# Designing a minibinder against microsporidian coatomer subunit zeta

The target is coatomer subunit zeta from Microsporidia.

Target sequence: MLEILDIDGLLILDTNYNRIYGRTYTSNSLELSTLKGIKEFPAVTKDHIVLQKVLNDTIVVFYGSKEANEVFLNHMLNVFCSALAQLFKGEVSLQLVDEKYDYMVLMIEYFVYEGMFRAENAEDVVAKVPKRNFEDLKGMPIPKGFSSIFKKVKIFK

Starting binder sequence: SLTIKERLKIRMERYFDEVKDAVVKAAKEDGKSEDEIEDFLKQLRKFVIKGFFSNHFDIYARILRDE

Folding the sequences together gives this model.
């Protein structure tokens, strides 16, 4: 018996529906042409329930099987959008998606694992995303006279 | 459109540029010569790139495997 996933996939798009990020947990991903044809959300297509949230110039799409729990999927879409805003420390935008892409990709992996939600609230998932610091340079031989320079460098805060 | 891997590489290059710019600024303020700075920068890139991924290696490996 096949188990029903919480979520079949998610997309992050610009306002022209160009893909910025996409993750599919099944073999049957949502085609962008199908998505562009949807006039109202939530929507039911041949294969999916589709939810969308527009955050300024950024579009977030969650899609699940037609057997998925739509109410829970919508709740988790709202949690996810809140997590993005907290991660970015500001209003979600394509600029911040681009600038913090590595952090966003990590957060998504803590949020969803193999089609199952692993986060209960935005604050907890954001807290799992590591901050970059001088530990990134661990093991690098530092010439005499350069060690104090690294103490002054604060490139991720 | 760009893949996740390609976008991560772009972000990593920006990370390196930020580290480089900060180090060069601080080194010039400390009176280091351009030759001393250039010699150091040749090593810096390797370790900055290593550090960008190594603190998160298992997660990034999973992402790149599944893409």
């Amino acid at each position: 018996m096949l188990e029903i996933l919480d979520i079949d996939g998610l997309l992050i798009l610009d306002t022209n529906y160009n893909r910025i990020y996409g993750r599919t947990y099944t073999s049957n991903s949502l085609e962008l042409s199908t998505l562009k044809g949807i006039k109202e959300f939530p929507a039911v297509t041949k294969d999916h329930i589709v939810l969308q949230k527009v955050l300024n110039d950024t579009i977030v799409v969650f899609y699940g099987s037609k057997e998925a729990n739509e109410v829970f999927l919508n709740h988790m879409l709202n949690v996810f959008c809140s997590a993005l805003a907290q991660l970015f420390k500001g209003e979600v935008s394509l600029q911040l998606v681009d600038e913090k892409y590595d952090y966003m990709v990590l957060m998504i992996e803590y949020f969803v694992y193999e089609g199952m939600f692993r986060a209960e609230n935005a604050e907890d998932v954001v807290a799992k995303v590591p901050k970059r610091n001088f530990e990134d340079l661990k093991g690098m031989p530092i010439p005499k006279g350069f060690s104090s320079i690294f103490k002054k460098v604060k490139i991720f805060k | 459109s760009l893949t996740i891997k390609e976008r991560l590489k772009i972000r990593m290059e920006r990370y390196f540029d930020e580290v480089k710019d900060a180090v060069v600024k601080a080194a010039k303020e400390d009176g280091k010569s351009e030759d001393e700075i250039e010699d150091f920068l040749k090593q810096l890139r390797k370790f900055v790139i290593k550090g960008f991924f190594s603190n998160h290696f298992d997660i990034y490996a999973r992402i790149l495997r599944d893409e």

All structures and binding outcomes here are computed predictions, not measurements.

## Round 1: alanine in place of Phe47, phenylalanine in place of Asn55, histidine in place of Ile63

These binder substitutions are predicted to weaken binding greatly, so the starting design remains the running best. Originally, Phe47 in helix 2 rests on the target's Met140 and Pro141, loop residue Asn55 hydrogen-bonds to its Asp136, and Ile63 in helix 3 meets its Val105 and Glu109. The variant cannot be placed reliably on the target, leaving the new contacts and the cause uncertain.

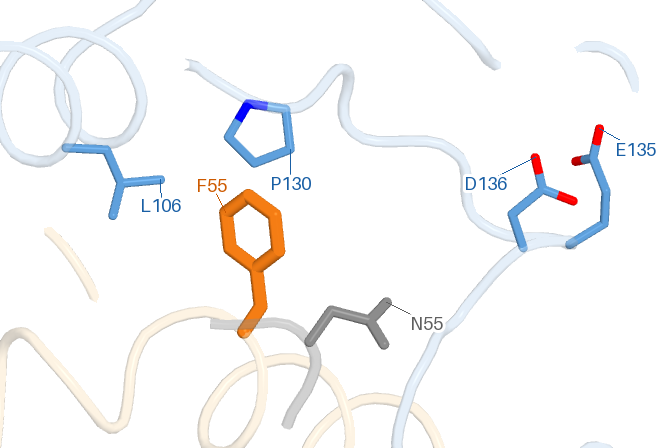
Phenylalanine in place of Asn55 near target Pro130 and Asp136, with the old side chain gray, the new one orange and target residues blue. Dashes in these pictures mark polar contacts in a single prediction; the text goes by what most predictions agree on, which may be fewer bonds.

## Round 2: glutamine in place of Arg11, arginine in place of His56, valine in place of Ile63

Predicted binding is stronger, and this design becomes the running best. In helix 1, Gln11 keeps the hydrogen bond to the backbone of target Glu99 and exchanges a salt bridge with target Asp102 for a hydrogen bond. Loop residue Arg56 gives up histidine's contact with target Pro130 but forms a salt bridge with target Asp136. Val63 adds the target's Tyr21 to its neighbors. Moving a positive charge to the loop may suit this acidic surface, though no substitution can be credited alone.

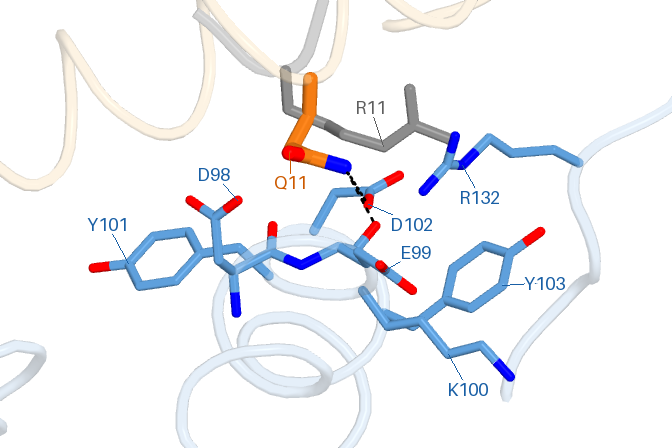
Glutamine in place of Arg11, with target Glu99, Tyr101 and Asp102.

## Round 3: threonine in place of Ile4, isoleucine in place of Tyr15

Computed binding goes up, and both helix 1 substitutions are carried forward. Thr4 lies against target Tyr21, as isoleucine did. Ile15 stays on target Arg132 but lacks tyrosine's hydrogen bond to the backbone of target Asn133. These contacts do not explain the gain. The helix may simply settle better, since binder Arg7 and Gln11 add hydrogen bonds to the target backbone.

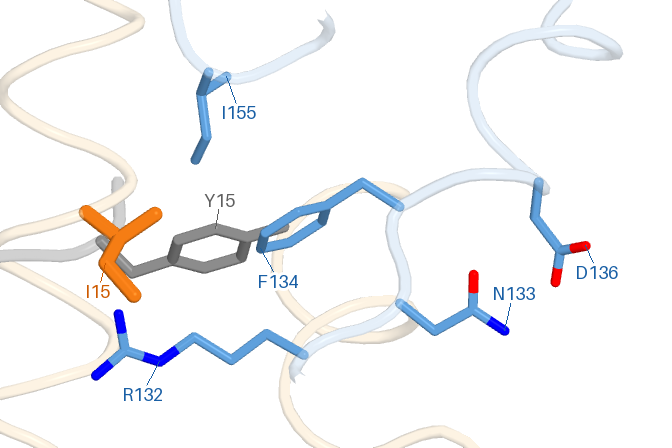
Isoleucine in place of Tyr15, with target Arg132, Asn133 and Phe134.

## Round 4: methionine in place of Arg14, glutamate in place of Gln43, phenylalanine in place of Ile59

This combination is expected to hurt binding and is dropped. Arg14 in helix 1 forms a salt bridge with target Asp98, whereas uncharged methionine finds no lasting partner. Position 43 in helix 2 shifts from the target's Met140 to its Pro141. In helix 3, Phe59 covers the same target residues as isoleucine: Leu106, Glu109 and Tyr110. The broken charge pair is a plausible cause.

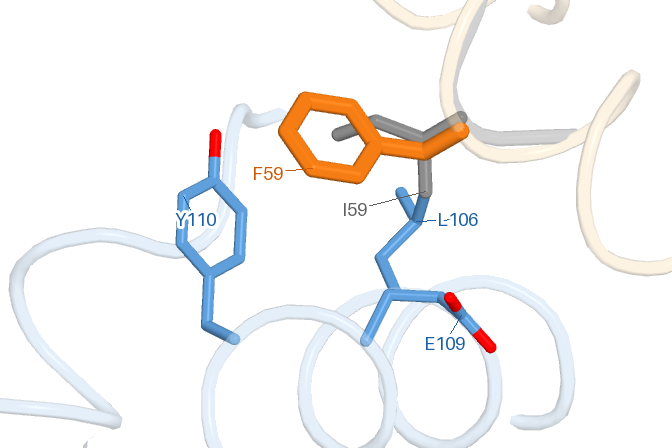
Phenylalanine in place of Ile59, with target Leu106, Glu109 and Tyr110.

## Round 5: histidine in place of Leu8, glutamine in place of Val23, methionine in place of Arg62

Predicted binding is much weaker, so the running best stands. In helix 3, Met62 loses arginine's salt bridge to target Glu109 and its packing against target Tyr113, which probably contributes. In helix 1, His8 retains the target's Tyr101 and Asp102 and adds its Val105, but brings a polar ring where leucine offered hydrocarbon. Position 23 only grazes the target before and after.

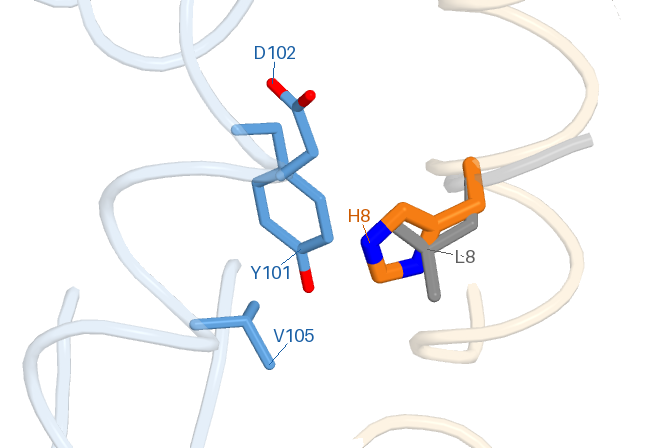
Histidine in place of Leu8, with target Tyr101, Asp102 and Val105.

## Round 6: alanine in place of Val19, glutamate in place of Asp30, tyrosine in place of Phe47

Computed binding is essentially unchanged, and the running best stays. In helix 1, the smaller Ala19 keeps target Ile155 but loses target Val153, while the longer Glu30 gains a hydrogen bond to target Ser148. Tyr47 preserves phenylalanine's contacts with the target's Asp136, Leu137, Met140 and Pro141, suggesting that either ring fits.

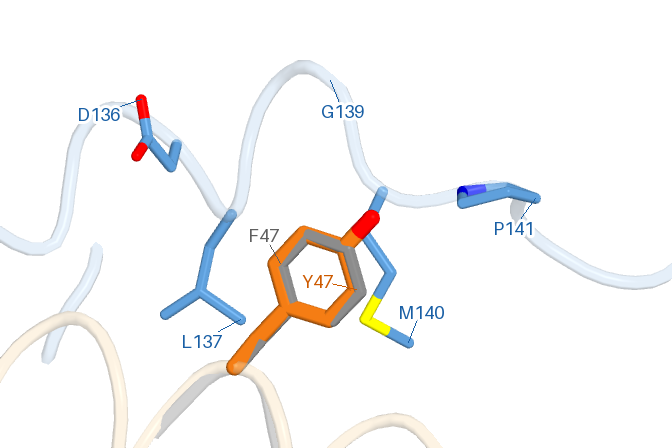
Tyrosine in place of Phe47, with target Asp136, Leu137, Met140 and Pro141.

## Round 7: lysine in place of Ala26, glutamine in place of Phe40, isoleucine in place of Val48

The three are predicted to weaken binding and are not kept. Phe40 in helix 2 sits among the target's Met140, Pro143, Phe146 and Phe150, of which glutamine only brushes Phe146. Leaving this hydrophobic patch without a ring is a likely cost. Lys26 in helix 1 also loosens alanine's contact with target Ile149, while position 48 remains marginal.

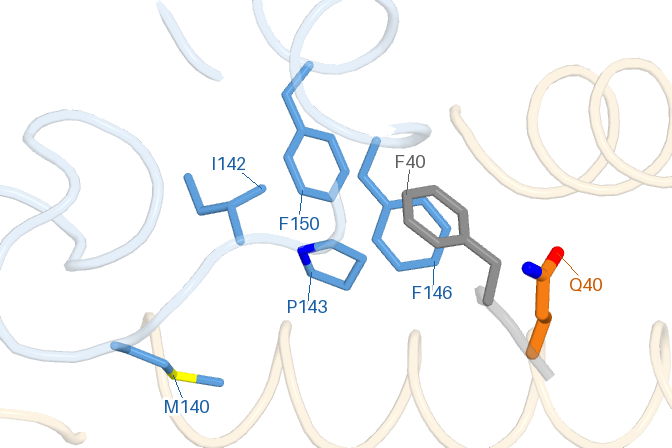
Glutamine in place of Phe40, with target Met140, Pro143, Phe146 and Phe150.

## Round 8: tryptophan in place of Tyr60, histidine in place of Arg62

Computed binding goes down, and the helix 3 pair is discarded. Trp60 adds target Asp102 to tyrosine's partners, target Val105 and Leu106. Meanwhile, binder Arg56 loses the salt bridge it makes to Asp102 in the running best, perhaps displaced by the larger ring. His62 replaces an unfavorable approach to target Arg23 with a hydrogen bond, but forfeits the target's Glu109 and Tyr113.

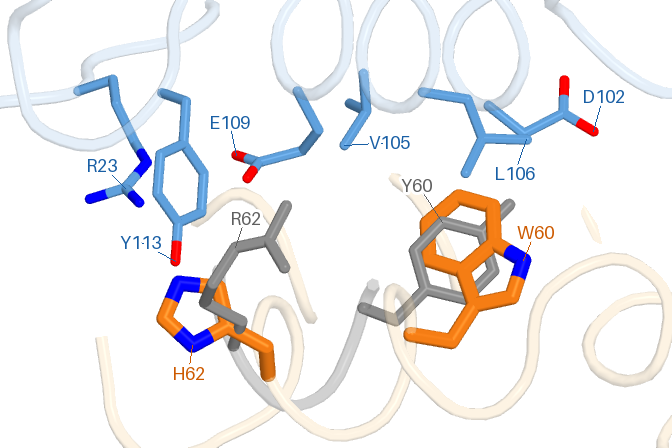
Tryptophan in place of Tyr60 and histidine in place of Arg62, with target Arg23, Asp102, Leu106 and Glu109.

## Round 9: glycine in place of Ser1, glutamine in place of Arg14, serine in place of Tyr60

These substitutions are expected to hurt binding badly, and none is retained. Gly1, at the binder's tip, loses a hydrogen bond to the backbone of target Arg19. Gln14 cannot replace the salt bridge with target Asp98. Ser60 appears too short to reach the target's Val105 and Leu106. Together with the tryptophan result, this hints that position 60 suits a ring of tyrosine's size.

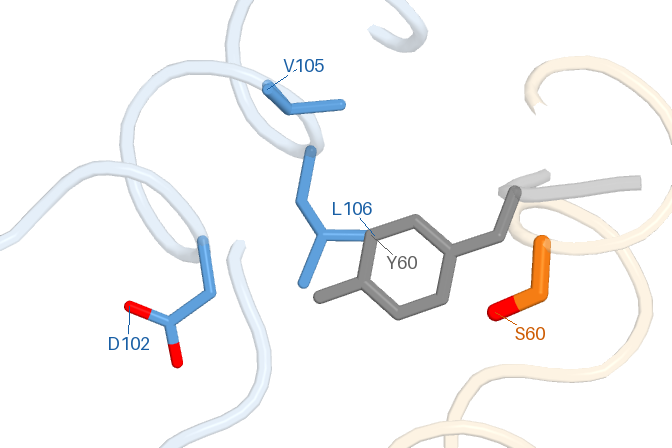
Serine in place of Tyr60, with target Asp102, Val105 and Leu106.

## Round 10: tyrosine in place of Arg7, methionine in place of Leu8, asparagine in place of Arg56

Predicted binding is far weaker, leaving the running best in place. Arg56 pairs with target Asp102, hydrogen-bonds to the backbone of target Pro130 and lies against the target's Leu106 and Arg132. The short, neutral asparagine keeps only Leu106, probably a substantial loss. In helix 1, Tyr7 retains arginine's packing but drops its hydrogen bond to the backbone of target Ile20, and Met8 matches leucine's contacts.

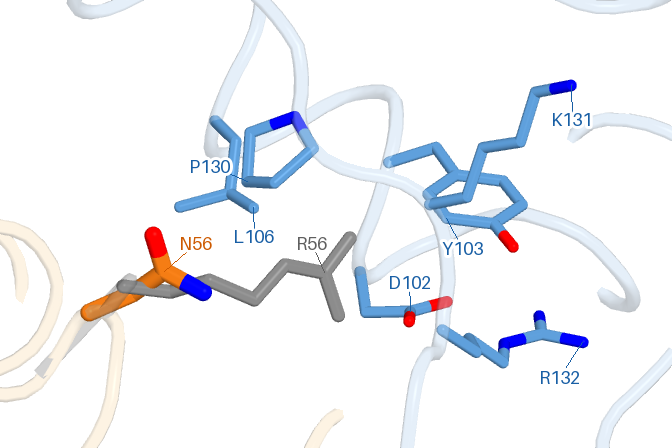
Asparagine in place of Arg56, with target Asp102, Leu106, Pro130 and Arg132.

## Round 11: isoleucine in place of Val19, glutamate in place of Phe47, tyrosine in place of Val63

The set is predicted to weaken binding and is set aside. Glu47 loses target Pro141 and puts a negative charge near target Asp136, where repulsion is likely. Ile19 keeps target Ile155 but not target Val153. Tyr63 adds hydrogen bonds to the target's Tyr21 and Glu109, a reminder that new bonds need not improve a design overall.

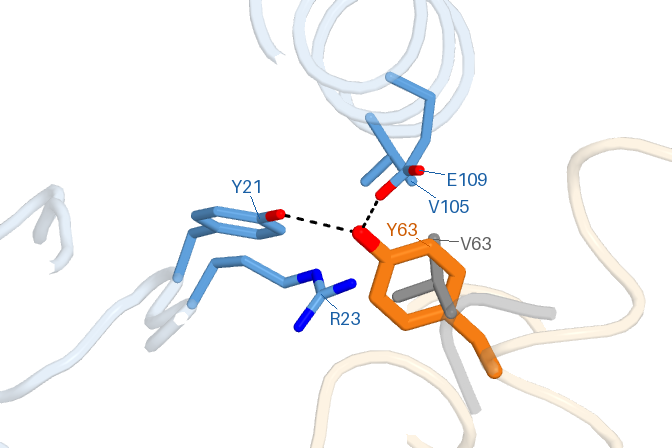
Tyrosine in place of Val63, with target Tyr21, Val105 and Glu109.

## Round 12: leucine in place of Arg7, valine in place of Glu67

Computed binding drops sharply, so neither is kept. In the running best, Arg7 lies on the target's Ile20 and Tyr101 and bonds to the Ile20 backbone, while terminal Glu67 forms a salt bridge with target Arg19. Hydrocarbon side chains cannot make those polar links, but the modeled complex is too uncertain to show what goes wrong.

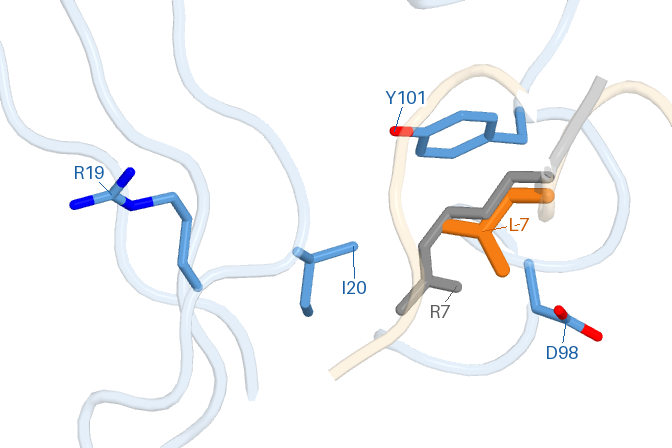
Leucine in place of Arg7, with target Ile20 and Tyr101.

## Round 13: asparagine in place of Arg14, glutamate in place of Asn55, tyrosine in place of Glu67

Predicted binding is weaker, and the running best is unchanged. Glu55 turns a glancing contact with target Pro130 into packing. Tyr67 trades the salt bridge with target Arg19 for hydrogen bonds to the target's Tyr21 and Gly22 backbone. Asn14, like methionine and glutamine before it, loses target Asp98, strengthening the inference that position 14 needs a long, positive side chain.

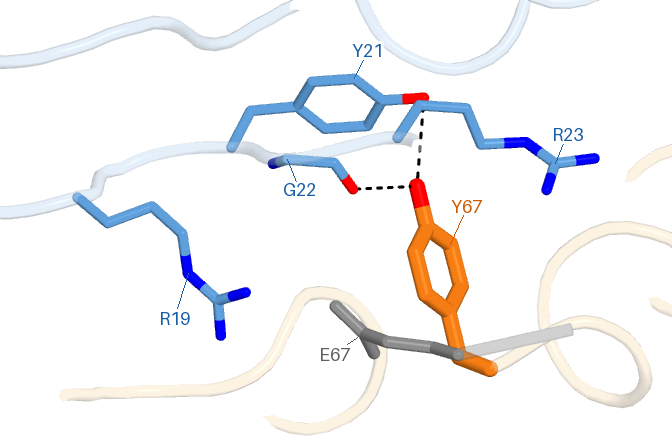
Tyrosine in place of Glu67, with target Arg19, Tyr21 and Gly22.

## Round 14: tyrosine in place of Gln11, leucine in place of Phe47, tyrosine in place of Glu67

The combination is expected to hurt binding severely and is discarded. No dependable binding arrangement emerges, so explanations are tentative. A bulky ring may disrupt Gln11's hydrogen bonds to the target's Glu99 and Asp102. Leucine may cover target Leu137 and Met140 less well than Phe47 does, and Tyr67 again removes the charge facing target Arg19.

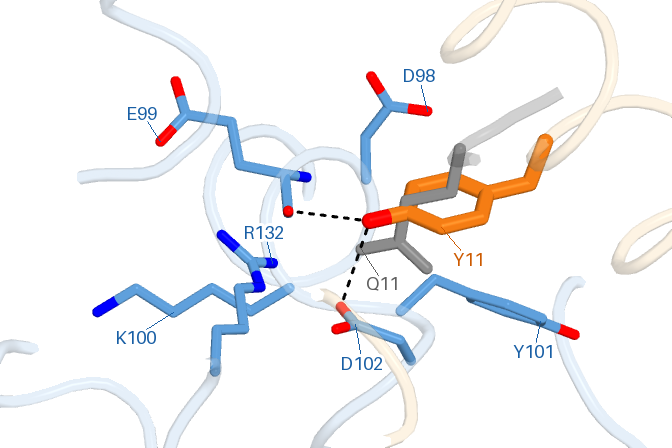
Tyrosine in place of Gln11, with target Glu99 and Asp102.

## Round 15: isoleucine in place of Thr4, methionine in place of Arg7, tyrosine in place of Phe47

Predicted binding holds about level, and the running best stays. Ile4 keeps target Tyr21 and adds target Val105, while Tyr47 again reproduces phenylalanine's contacts. Met7 retains only target Tyr101, and binder Glu67 loses its salt bridge. The polar links at positions 7 and 67 therefore seem dispensable here, and their loss alone may not explain the earlier declines.

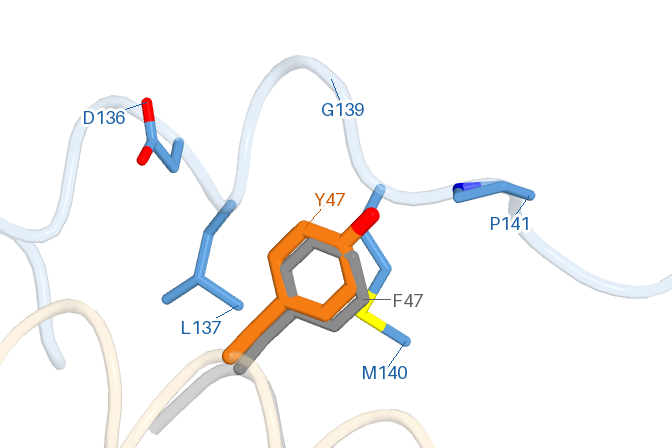
Tyrosine in place of Phe47, with target Leu137, Met140 and Pro141.

## Round 16: tryptophan in place of Gln43

This substitution is predicted to strengthen binding, giving a new running best. Gln43 in helix 2 touches only target Met140. Tryptophan spreads across the target's Leu137, Met140, Pro141, Ile142, Pro143 and Phe150, and hydrogen-bonds to the Pro141 backbone. Because nothing else is substituted, the gain belongs to Trp43. Its broad indole ring probably buries hydrophobic surface while the ring NH satisfies a backbone carbonyl.

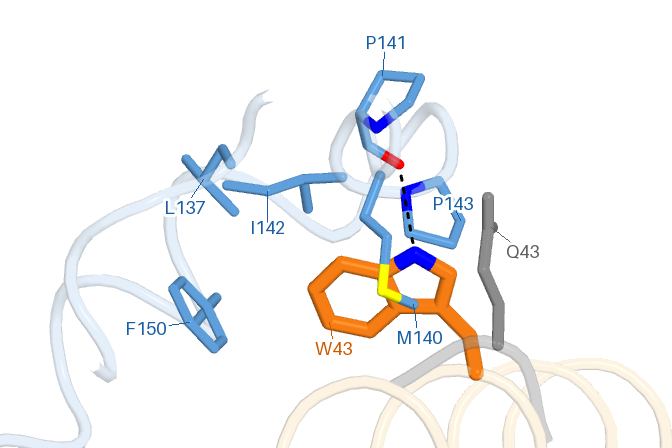
Tryptophan in place of Gln43, with target Leu137, Met140, Pro141, Ile142, Pro143 and Phe150.

## Round 17: isoleucine in place of Val19, tyrosine in place of Leu64, asparagine in place of Asp66

Computed binding goes up, and all three are carried forward. Ile19 keeps target Ile155 but loses target Phe156. In helix 3, position 64 has no persistent target contact before or after, and Asn66 stays against target Arg23 without aspartate's salt bridge. These contacts leave the gain unexplained, although elsewhere binder Thr4 picks up target Val105 and binder Val48 picks up target Phe134.

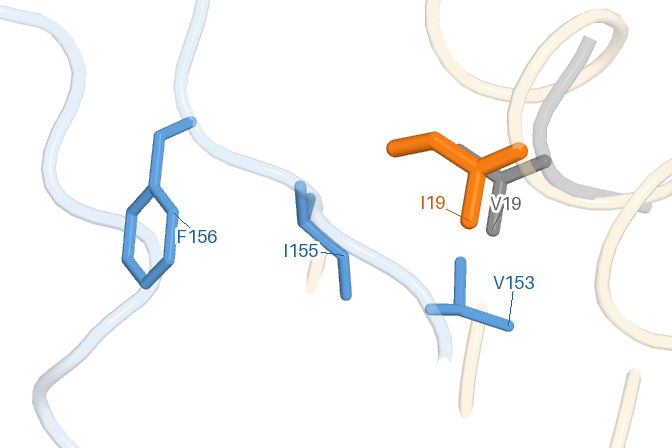
Isoleucine in place of Val19, with target Val153, Ile155 and Phe156.

## The overall best design

The round 17 design is the best overall. It combines the substitutions from rounds 2, 3, 16 and 17, has a confidently modeled interface, and is predicted to bind far more strongly than the starting design.

Final binder sequence: SLTTKERLKIQMERIFDEIKDAVVKAAKEDGKSEDEIEDFLKWLRKFVIKGFFSNRFDIYARVYRNE

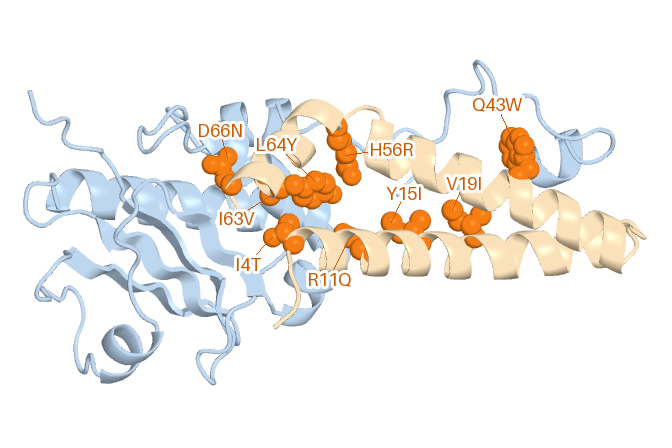
The whole final complex, with the target pale blue, the binder pale orange and side chains that differ from the start as orange spheres.

## What this target wants from a binder

The predictions favor aromatic side chains in helix 2 against the target's hydrophobic stretch from Leu137 to Phe150. Tryptophan at binder position 43 has the clearest support, flanked by phenylalanine at 40 and phenylalanine or tyrosine at 47.

Along the target's acidic helix, they favor binder Arg14, Arg56 and Arg62 opposite target Asp98, Asp102 and Glu109, respectively, with binder Gln11 supplying neutral hydrogen bonds. Binder Leu8, Ile59, Tyr60 and Val63 provide packing around the target's Tyr101, Val105 and Leu106.

The predictions argue against neutralizing those arginines, removing the ring at binder position 40 or 47, placing a negative charge near target Asp136, resizing binder Tyr60 or putting a bulky ring at binder position 11. These cautions are inferences, since each comes from substitutions made in combination.